Designing a nanobody against a bacterial winged helix-turn-helix protein

The target was a winged helix-turn-helix protein from bacteria.

Target sequence: MNLSLITREAVLAAMAECDHVGRDRFLEIYGFERARRYVLRHDGVHYDSKAIIGVAHRYVTGHPLTAGEFSGGRRTVGRLLTRLGFDVVTDGPR

Starting nanobody, numbered sequentially along the chain: QVQLVESGGGLVQAEGSLRLSCLVSGDIGSPYILGWYRQAPGKQREFVARIDFFDYAIYADSVRGRFTISKDNSKKTLYLQMGSLQPEDTAVYYCRLDSSGTYWGQGTQVTVSS

The two are predicted to dock like this:
Amino acid sequence: MNLSLITREAVLAAMAECDHVGRDRFLEIYGFERARRYVLRHDGVHYDSKAIIGVAHRYVTGHPLTAGEFSGGRRTVGRLLTRLGFDVVTDGPR
Amino acid sequence: QVQLVESGGGLVQAEGSLRLSCLVSGDIGSPYILGWYRQAPGKQREFVARIDFFDYAIYADSVRGRFTISKDNSKKTLYLQMGSLQPEDTAVYYCRLDSSGTYWGQGTQVTVSS
Repeated sequence: MNLSLITREAVLAAMAECDHVGRDRFLEIYGFERARRYVLRHDGVHYDSKAIIGVAHRYVTGHPLTAGEFSGGRRTVGRLLTRLGFDVVTDGPR
Repeated sequence: QVQLVESGGGLVQAEGSLRLSCLVSGDIGSPYILGWYRQAPGKQREFVARIDFFDYAIYADSVRGRFTISKDNSKKTLYLQMGSLQPEDTAVYYCRLDSSGTYWGQGTQVTVSS
């Protein structure tokens, strides 16, 4: 499993798909759950960071990752998104 | 390489209208998101509106219903049509491109007099 293939453009594409189809439908289509603590925030819009990365993989390789194929934690998905220049924030008063 | 140049700012009376343009030069690729931010004196830069490569638009609550974002791909130009302008809309307005990186224009001043 090589998340390093994920590009900034692929993340933007997954976000746009999520915006277009809606959050709940997006999660349902790809089999992801709502993020519990760390979310991707862009222009005040919150995204489920694990789901976004899983779907971004499709925009690079043609195949989305399933929720079971990788970790959605701060050191994996969170670090990747931060390296690509995105805000990963905690959901709550911080 | 990639450059963003805003224009169309100026002085306008309250309740007036103004249209901002942002000319995007260089190869920006796809996917991308284009948007407008603004910064009033003494405040942080804040999101105004964005439009993605699917033409789906998102607006800040403070401008929804009054502002319309659009783009013309053939002219490589992003627009912001601003209506029902109020003094609180006074700010420097910045164009932003999100793609392989984040790019900003120099800004254009909008001043709304009461």

All structures and outcomes here were computed by comparing predicted interfaces, and none was measured.

The first candidate combined Phe54→Ile in the nanobody's CDR2 with Arg96→Leu in CDR3. Phe54 had rested against the target's Ala16 and Glu17, and Arg96 had formed a salt bridge with its Asp43. The predicted effect was strongly negative, and the starting design remained the current lead. No reliable binding arrangement emerged. Leaving Asp43 beside a nonpolar side chain may have been costly, but the substitutions were not tested separately.

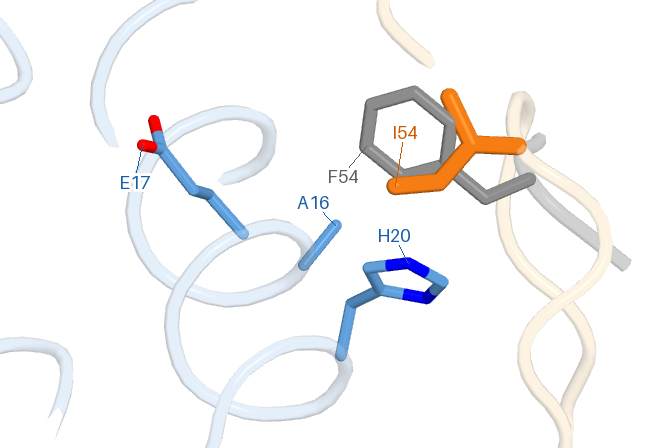
Phe54→Ile near the target's Ala16, Glu17 and His20, with the old side chain gray, the new one orange and target residues blue. Here and below, any dashes link polar atoms that lie close in one sampled model; the text counts only contacts that most of the models share.

Asp98→Glu and Ser100→Asn came next, both in CDR3. Asp98 had a salt bridge to the target's Arg8, a hydrogen bond to His42 and contact with Leu12, while Ser100 only grazed Arg8 and Glu9. The modelled interaction was essentially unchanged, and neither substitution was kept. Glu98 preserved those contacts and Asn100 stayed peripheral, suggesting that the site accepted either length of acidic side chain.

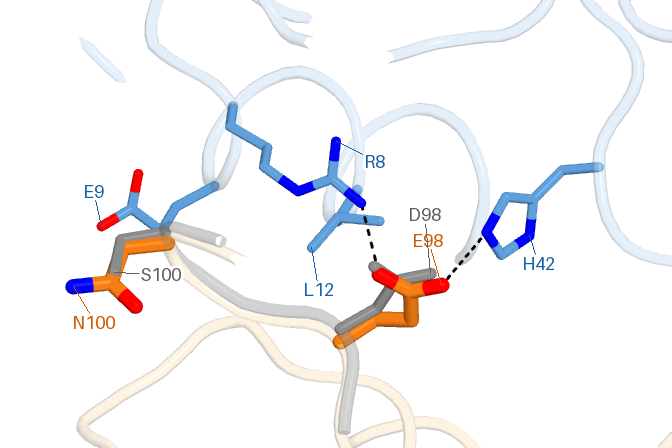
Asp98→Glu and Ser100→Asn with the target's Arg8, Glu9, Leu12 and His42.

Phe54→Leu replaced the ring lying against the target's Ala16 and Glu17. This candidate came out ahead in the prediction and became the current lead. Leu54 leaned on the target's His20 and made a backbone hydrogen bond to it. A smaller hydrophobic side chain perhaps let CDR2 settle more comfortably against this helix.

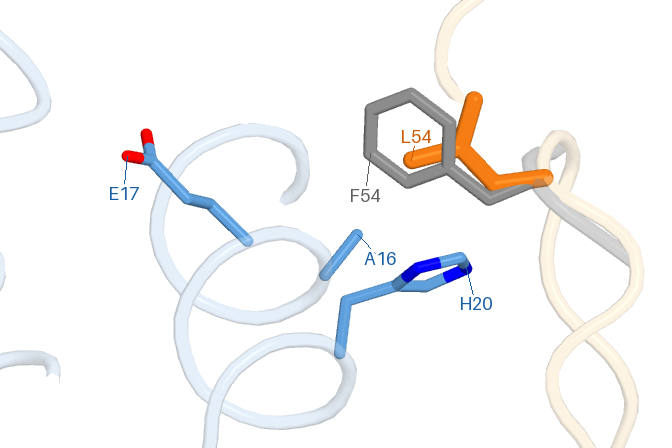
Phe54→Leu beside the target's Ala16, Glu17 and His20.

Ser30→Lys altered a CDR1 residue that had no consistent contact with the target. The candidate underperformed in silico and was dropped. Lys30 found no partner either. Elsewhere, the binder's Leu54 shifted toward the target's Ala16, Leu54 and Tyr56 stopped resting on His20, and Thr102 lost its hydrogen bond to Arg8. The effect was probably indirect.

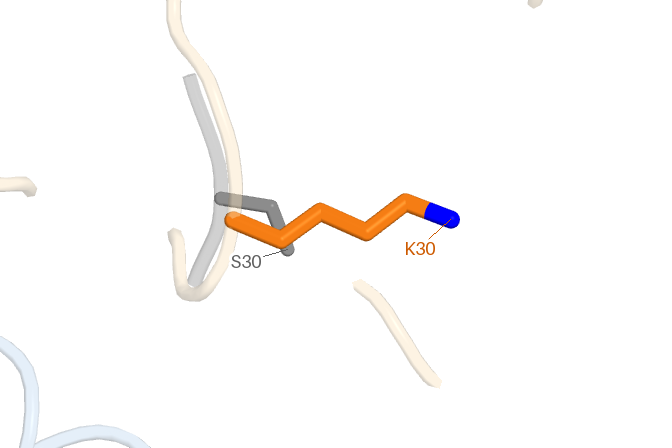
Ser30→Lys, with no target residue near enough to draw.

Another candidate paired Ser100→Met with Gly101→Ile. Both original CDR3 residues had brushed the target's Arg8, and Ser100 also its Glu9. The modelled interaction got weaker, so the current lead stood. Met100 lay against Glu9, while Ile101 made no lasting contact. Hydrophobic bulk may have suited this charged patch poorly, or the loop may have needed glycine's flexibility.

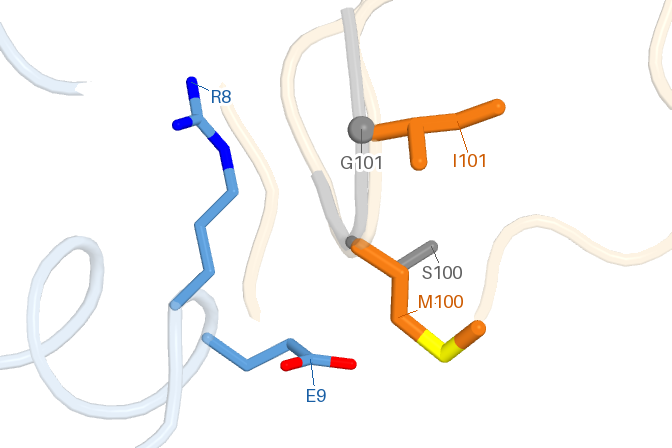
Ser100→Met and Gly101→Ile near the target's Arg8 and Glu9.

Ser99→Tyr changed a CDR3 residue whose backbone was hydrogen-bonded to the target's Arg8. It fell far behind in the prediction and was discarded. The model could not place the nanobody with confidence, possibly because the large ring crowded the loop.

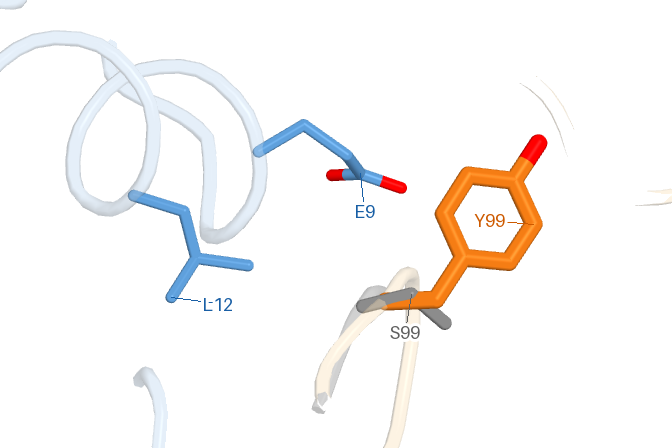
Ser99→Tyr with the target's Glu9 and Leu12.

Asp52→Asn neutralized a CDR2 residue that touched the target's Ala16 and sat near the like charge of Asp19. The predicted effect was negative, and Asp52 stayed. Asn52 barely reached either residue. The binder's Phe53 lost contact with the target's Ala13, and Tyr56 with His20, although Pro31 gained Leu12. Aspartate may have helped shape CDR2 enough to outweigh the apparent repulsion.

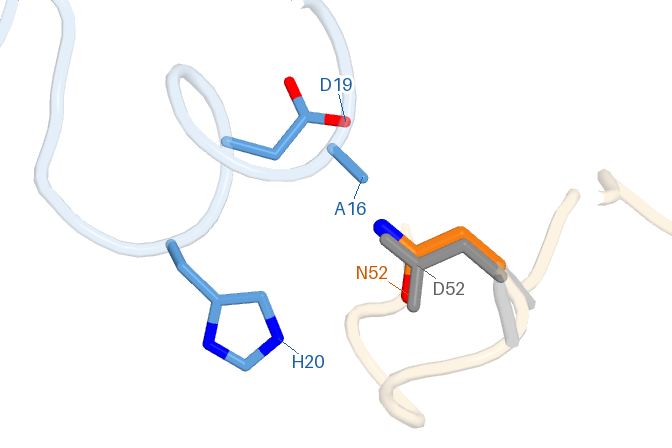
Asp52→Asn near the target's Ala16, Asp19 and His20.

Asp52→His was then combined with Phe53→Trp. Asp52 had lain by the target's Ala16 and Asp19, and Phe53 had covered Ala13 and Ala16. This pair badly underperformed the current lead in silico and was set aside. With no dependable complex to inspect, overcrowding against the helix was only a plausible explanation, and either substitution could have been responsible.

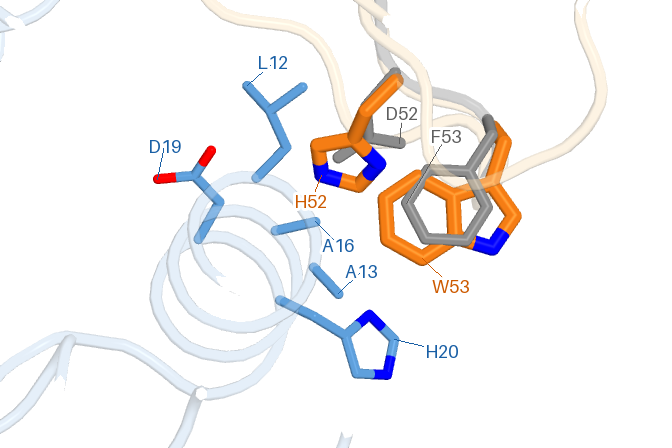
Asp52→His and Phe53→Trp with the target's Leu12, Ala13, Ala16, Asp19 and His20.

Ser99→Asp returned to the residue whose backbone bonded to the target's Arg8. The modelled interaction became much weaker, and serine was retained. No convincing placement was found. Since tyrosine had fared similarly, this position probably needed something small and uncharged.

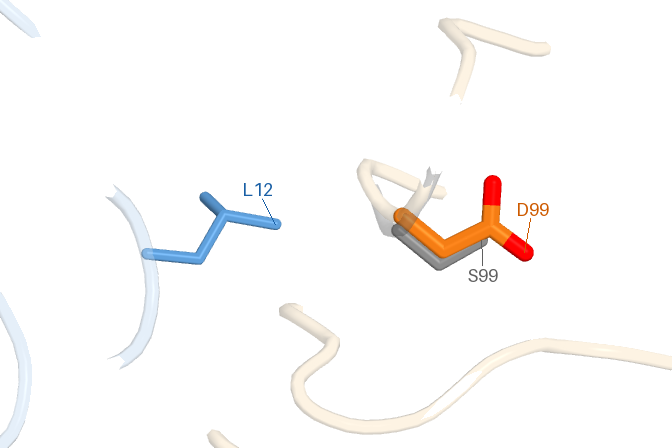
Ser99→Asp beside the target's Leu12.

Ser100→Pro replaced the serine that skimmed the target's Arg8 and Glu9. The predicted effect was sharply negative, leaving the current lead in place. The binding geometry became uncertain. Proline restricts the backbone and lacks an amide hydrogen, so it may have distorted a loop that had accommodated asparagine.

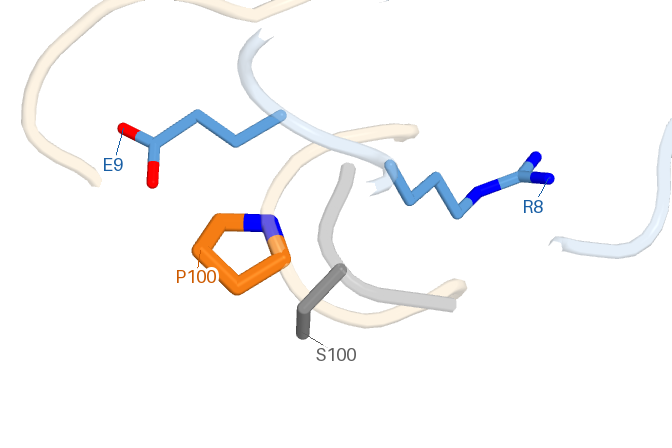
Ser100→Pro near the target's Arg8 and Glu9.

Leu54→Phe was tried together with Thr102→Asp. Leu54 had engaged the target's His20, and Thr102 in CDR3 had hydrogen-bonded to Arg8. The candidate came out behind in the prediction and was not kept. Phe54 returned to the target's Ala16 and Glu17, while Asp102 formed no stable contact. The binder's Arg96 lost its salt bridge to Asp43 and approached the like-charged Arg8, and Arg50 and Asp98 lost hydrogen bonds to His42. Undoing the earlier gain at position 54 likely contributed, leaving the role of Asp102 unclear.

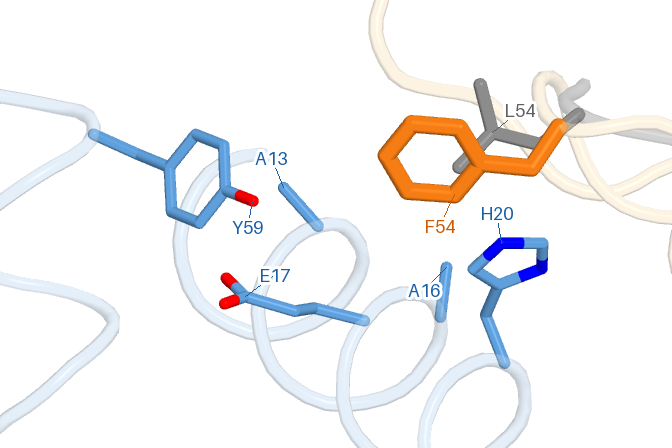
Leu54→Phe with the target's Ala13, Ala16, Glu17, His20 and Tyr59.

Pro31→Lys and Arg96→Asp formed the next candidate. Pro31 in CDR1 had sat against the target's Glu9 and Ala13, and Arg96 had paired with Asp43. The modelled interaction weakened greatly, and both substitutions were dropped. No trustworthy arrangement was predicted. An acid facing Asp43 would be expected to repel it, though Lys31 may also have mattered.

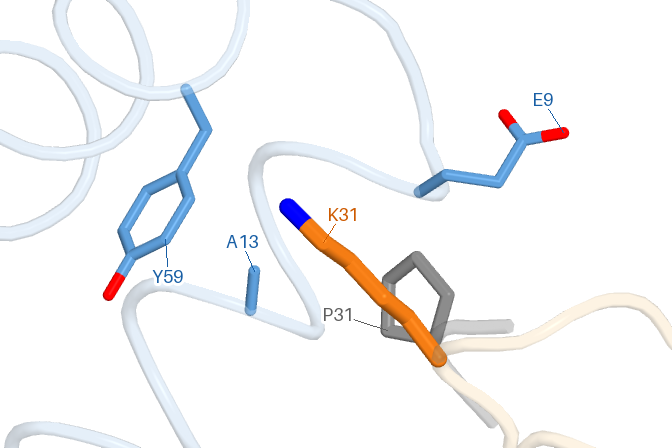
Pro31→Lys, laid onto the earlier design's pose, near the target's Glu9, Ala13 and Tyr59.

Arg96→Tyr and Thr102→Val changed the CDR3 residues that had made the salt bridge to the target's Asp43 and a hydrogen bond to Arg8. The candidate outperformed the current lead in silico, and both substitutions were carried forward. Tyr96 hydrogen-bonded to Asp43, while Val102 only brushed Arg8. The binder's Ser99 lost its backbone bond to Arg8, and Ile33 loosened from Leu12. Tyrosine may have satisfied Asp43 without putting positive charge near Arg8, but the gain belonged to the pair.

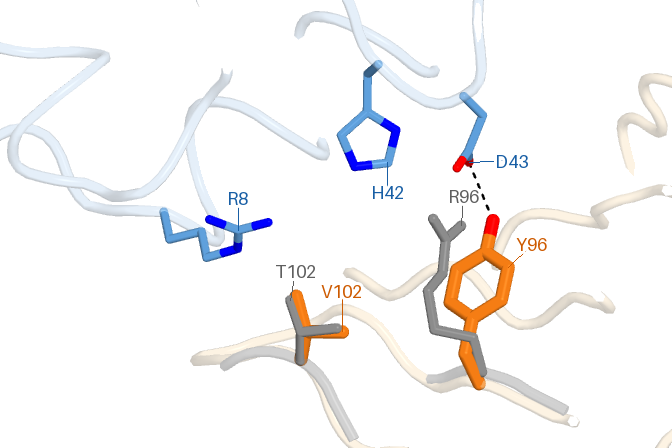
Arg96→Tyr and Thr102→Val with the target's Arg8, His42 and Asp43.

Ile58→Asp altered a CDR2 residue nestled against the target's Val45. It came out far behind in the prediction, so isoleucine stayed. The model settled on no clear complex. A charged group probably could not replace this hydrophobic contact, particularly with the target's acidic Asp19 nearby.

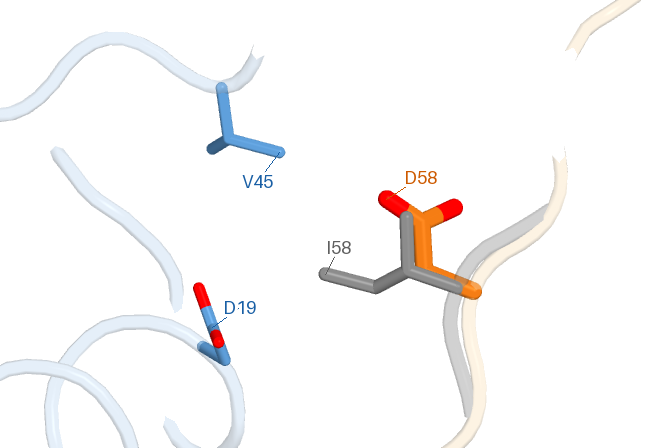
Ile58→Asp, laid onto the earlier design's pose, with the target's Asp19 and Val45.

Ile33→Thr changed a CDR1 residue in only light contact with the target's Leu12, Met15 and His42. The predicted effect was strongly negative, and the current lead was retained. Thr33 merely grazed Leu12. The binder's Asp52 gained contact with Ala16, but Arg50 and Asp98 lost their hydrogen bonds to His42. Isoleucine's nonpolar bulk may have supported those neighboring interactions.

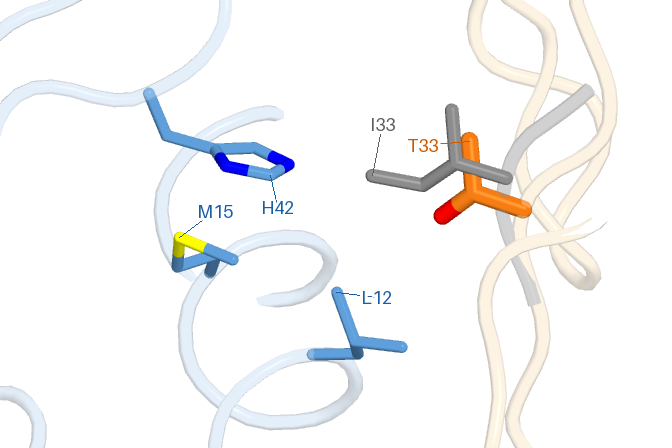
Ile33→Thr near the target's Leu12, Met15 and His42.

Pro31→Tyr replaced the proline lying on the target's Glu9 and Ala13. The modelled interaction got stronger, and this candidate became the current lead. Tyr31 kept those contacts and reached the target's Tyr59, while the binder's Asp52 and Leu54 settled against Ala16. The larger ring probably covered surface that proline could not reach.

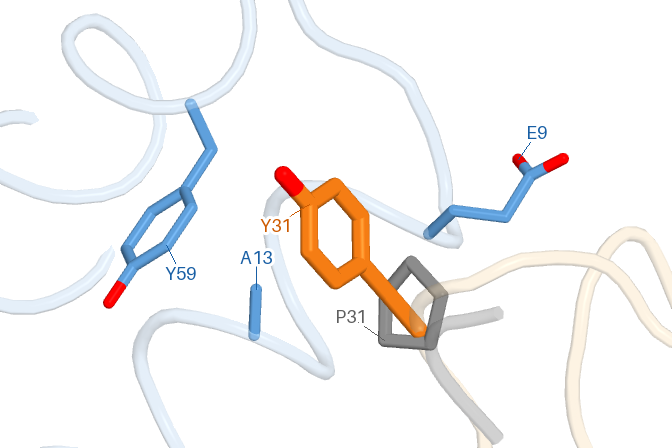
Pro31→Tyr with the target's Glu9, Ala13 and Tyr59.

The best design overall carried Pro31→Tyr, Phe54→Leu, Arg96→Tyr and Thr102→Val. It came out far ahead of the start in the prediction, with a confidently modelled interface.

Final nanobody: QVQLVESGGGLVQAEGSLRLSCLVSGDIGSYYILGWYRQAPGKQREFVARIDFLDYAIYADSVRGRFTISKDNSKKTLYLQMGSLQPEDTAVYYCYLDSSGVYWGQGTQVTVSS

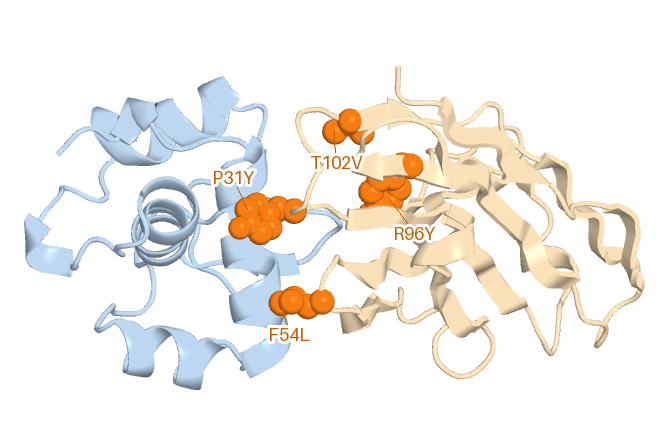
The whole final complex, with the target pale blue, the binder pale orange and side chains that differ from the start as orange spheres.

Against the target's helical face, the predictions favored an aromatic residue at binder position 31, spanning Glu9, Ala13 and Tyr59, and leucine at 54 beside Ala16. Phe53 covered the target's Ala13 and Ala16, and Tyr56 lay against Asp19. Aspartate was preferred at 52 despite the nearby acid, as was isoleucine at 33 near Leu12 and at 58 against Val45.

The target's Asp43 was best served in the models by hydrogen-bond donors: the binder's framework Tyr37, Tyr96 (tested alongside Val102) and Arg50, with Phe47 packed close by. Arg50 also reached the target's Asp19, His42 and Tyr47. An acid at binder position 98 suited Arg8 and His42. Positions 37, 47, 50 and 56 were never varied, so their importance was inferred from contacts alone.

The predictions argued against bulk or charge at binder position 99, proline at 100, lysine at 30, and polar replacements at 33 or 58. Leucine or aspartate at 96, larger rings at 52 and 53, and hydrophobic bulk at 100 and 101 were also disfavored, although each was tested only in combination.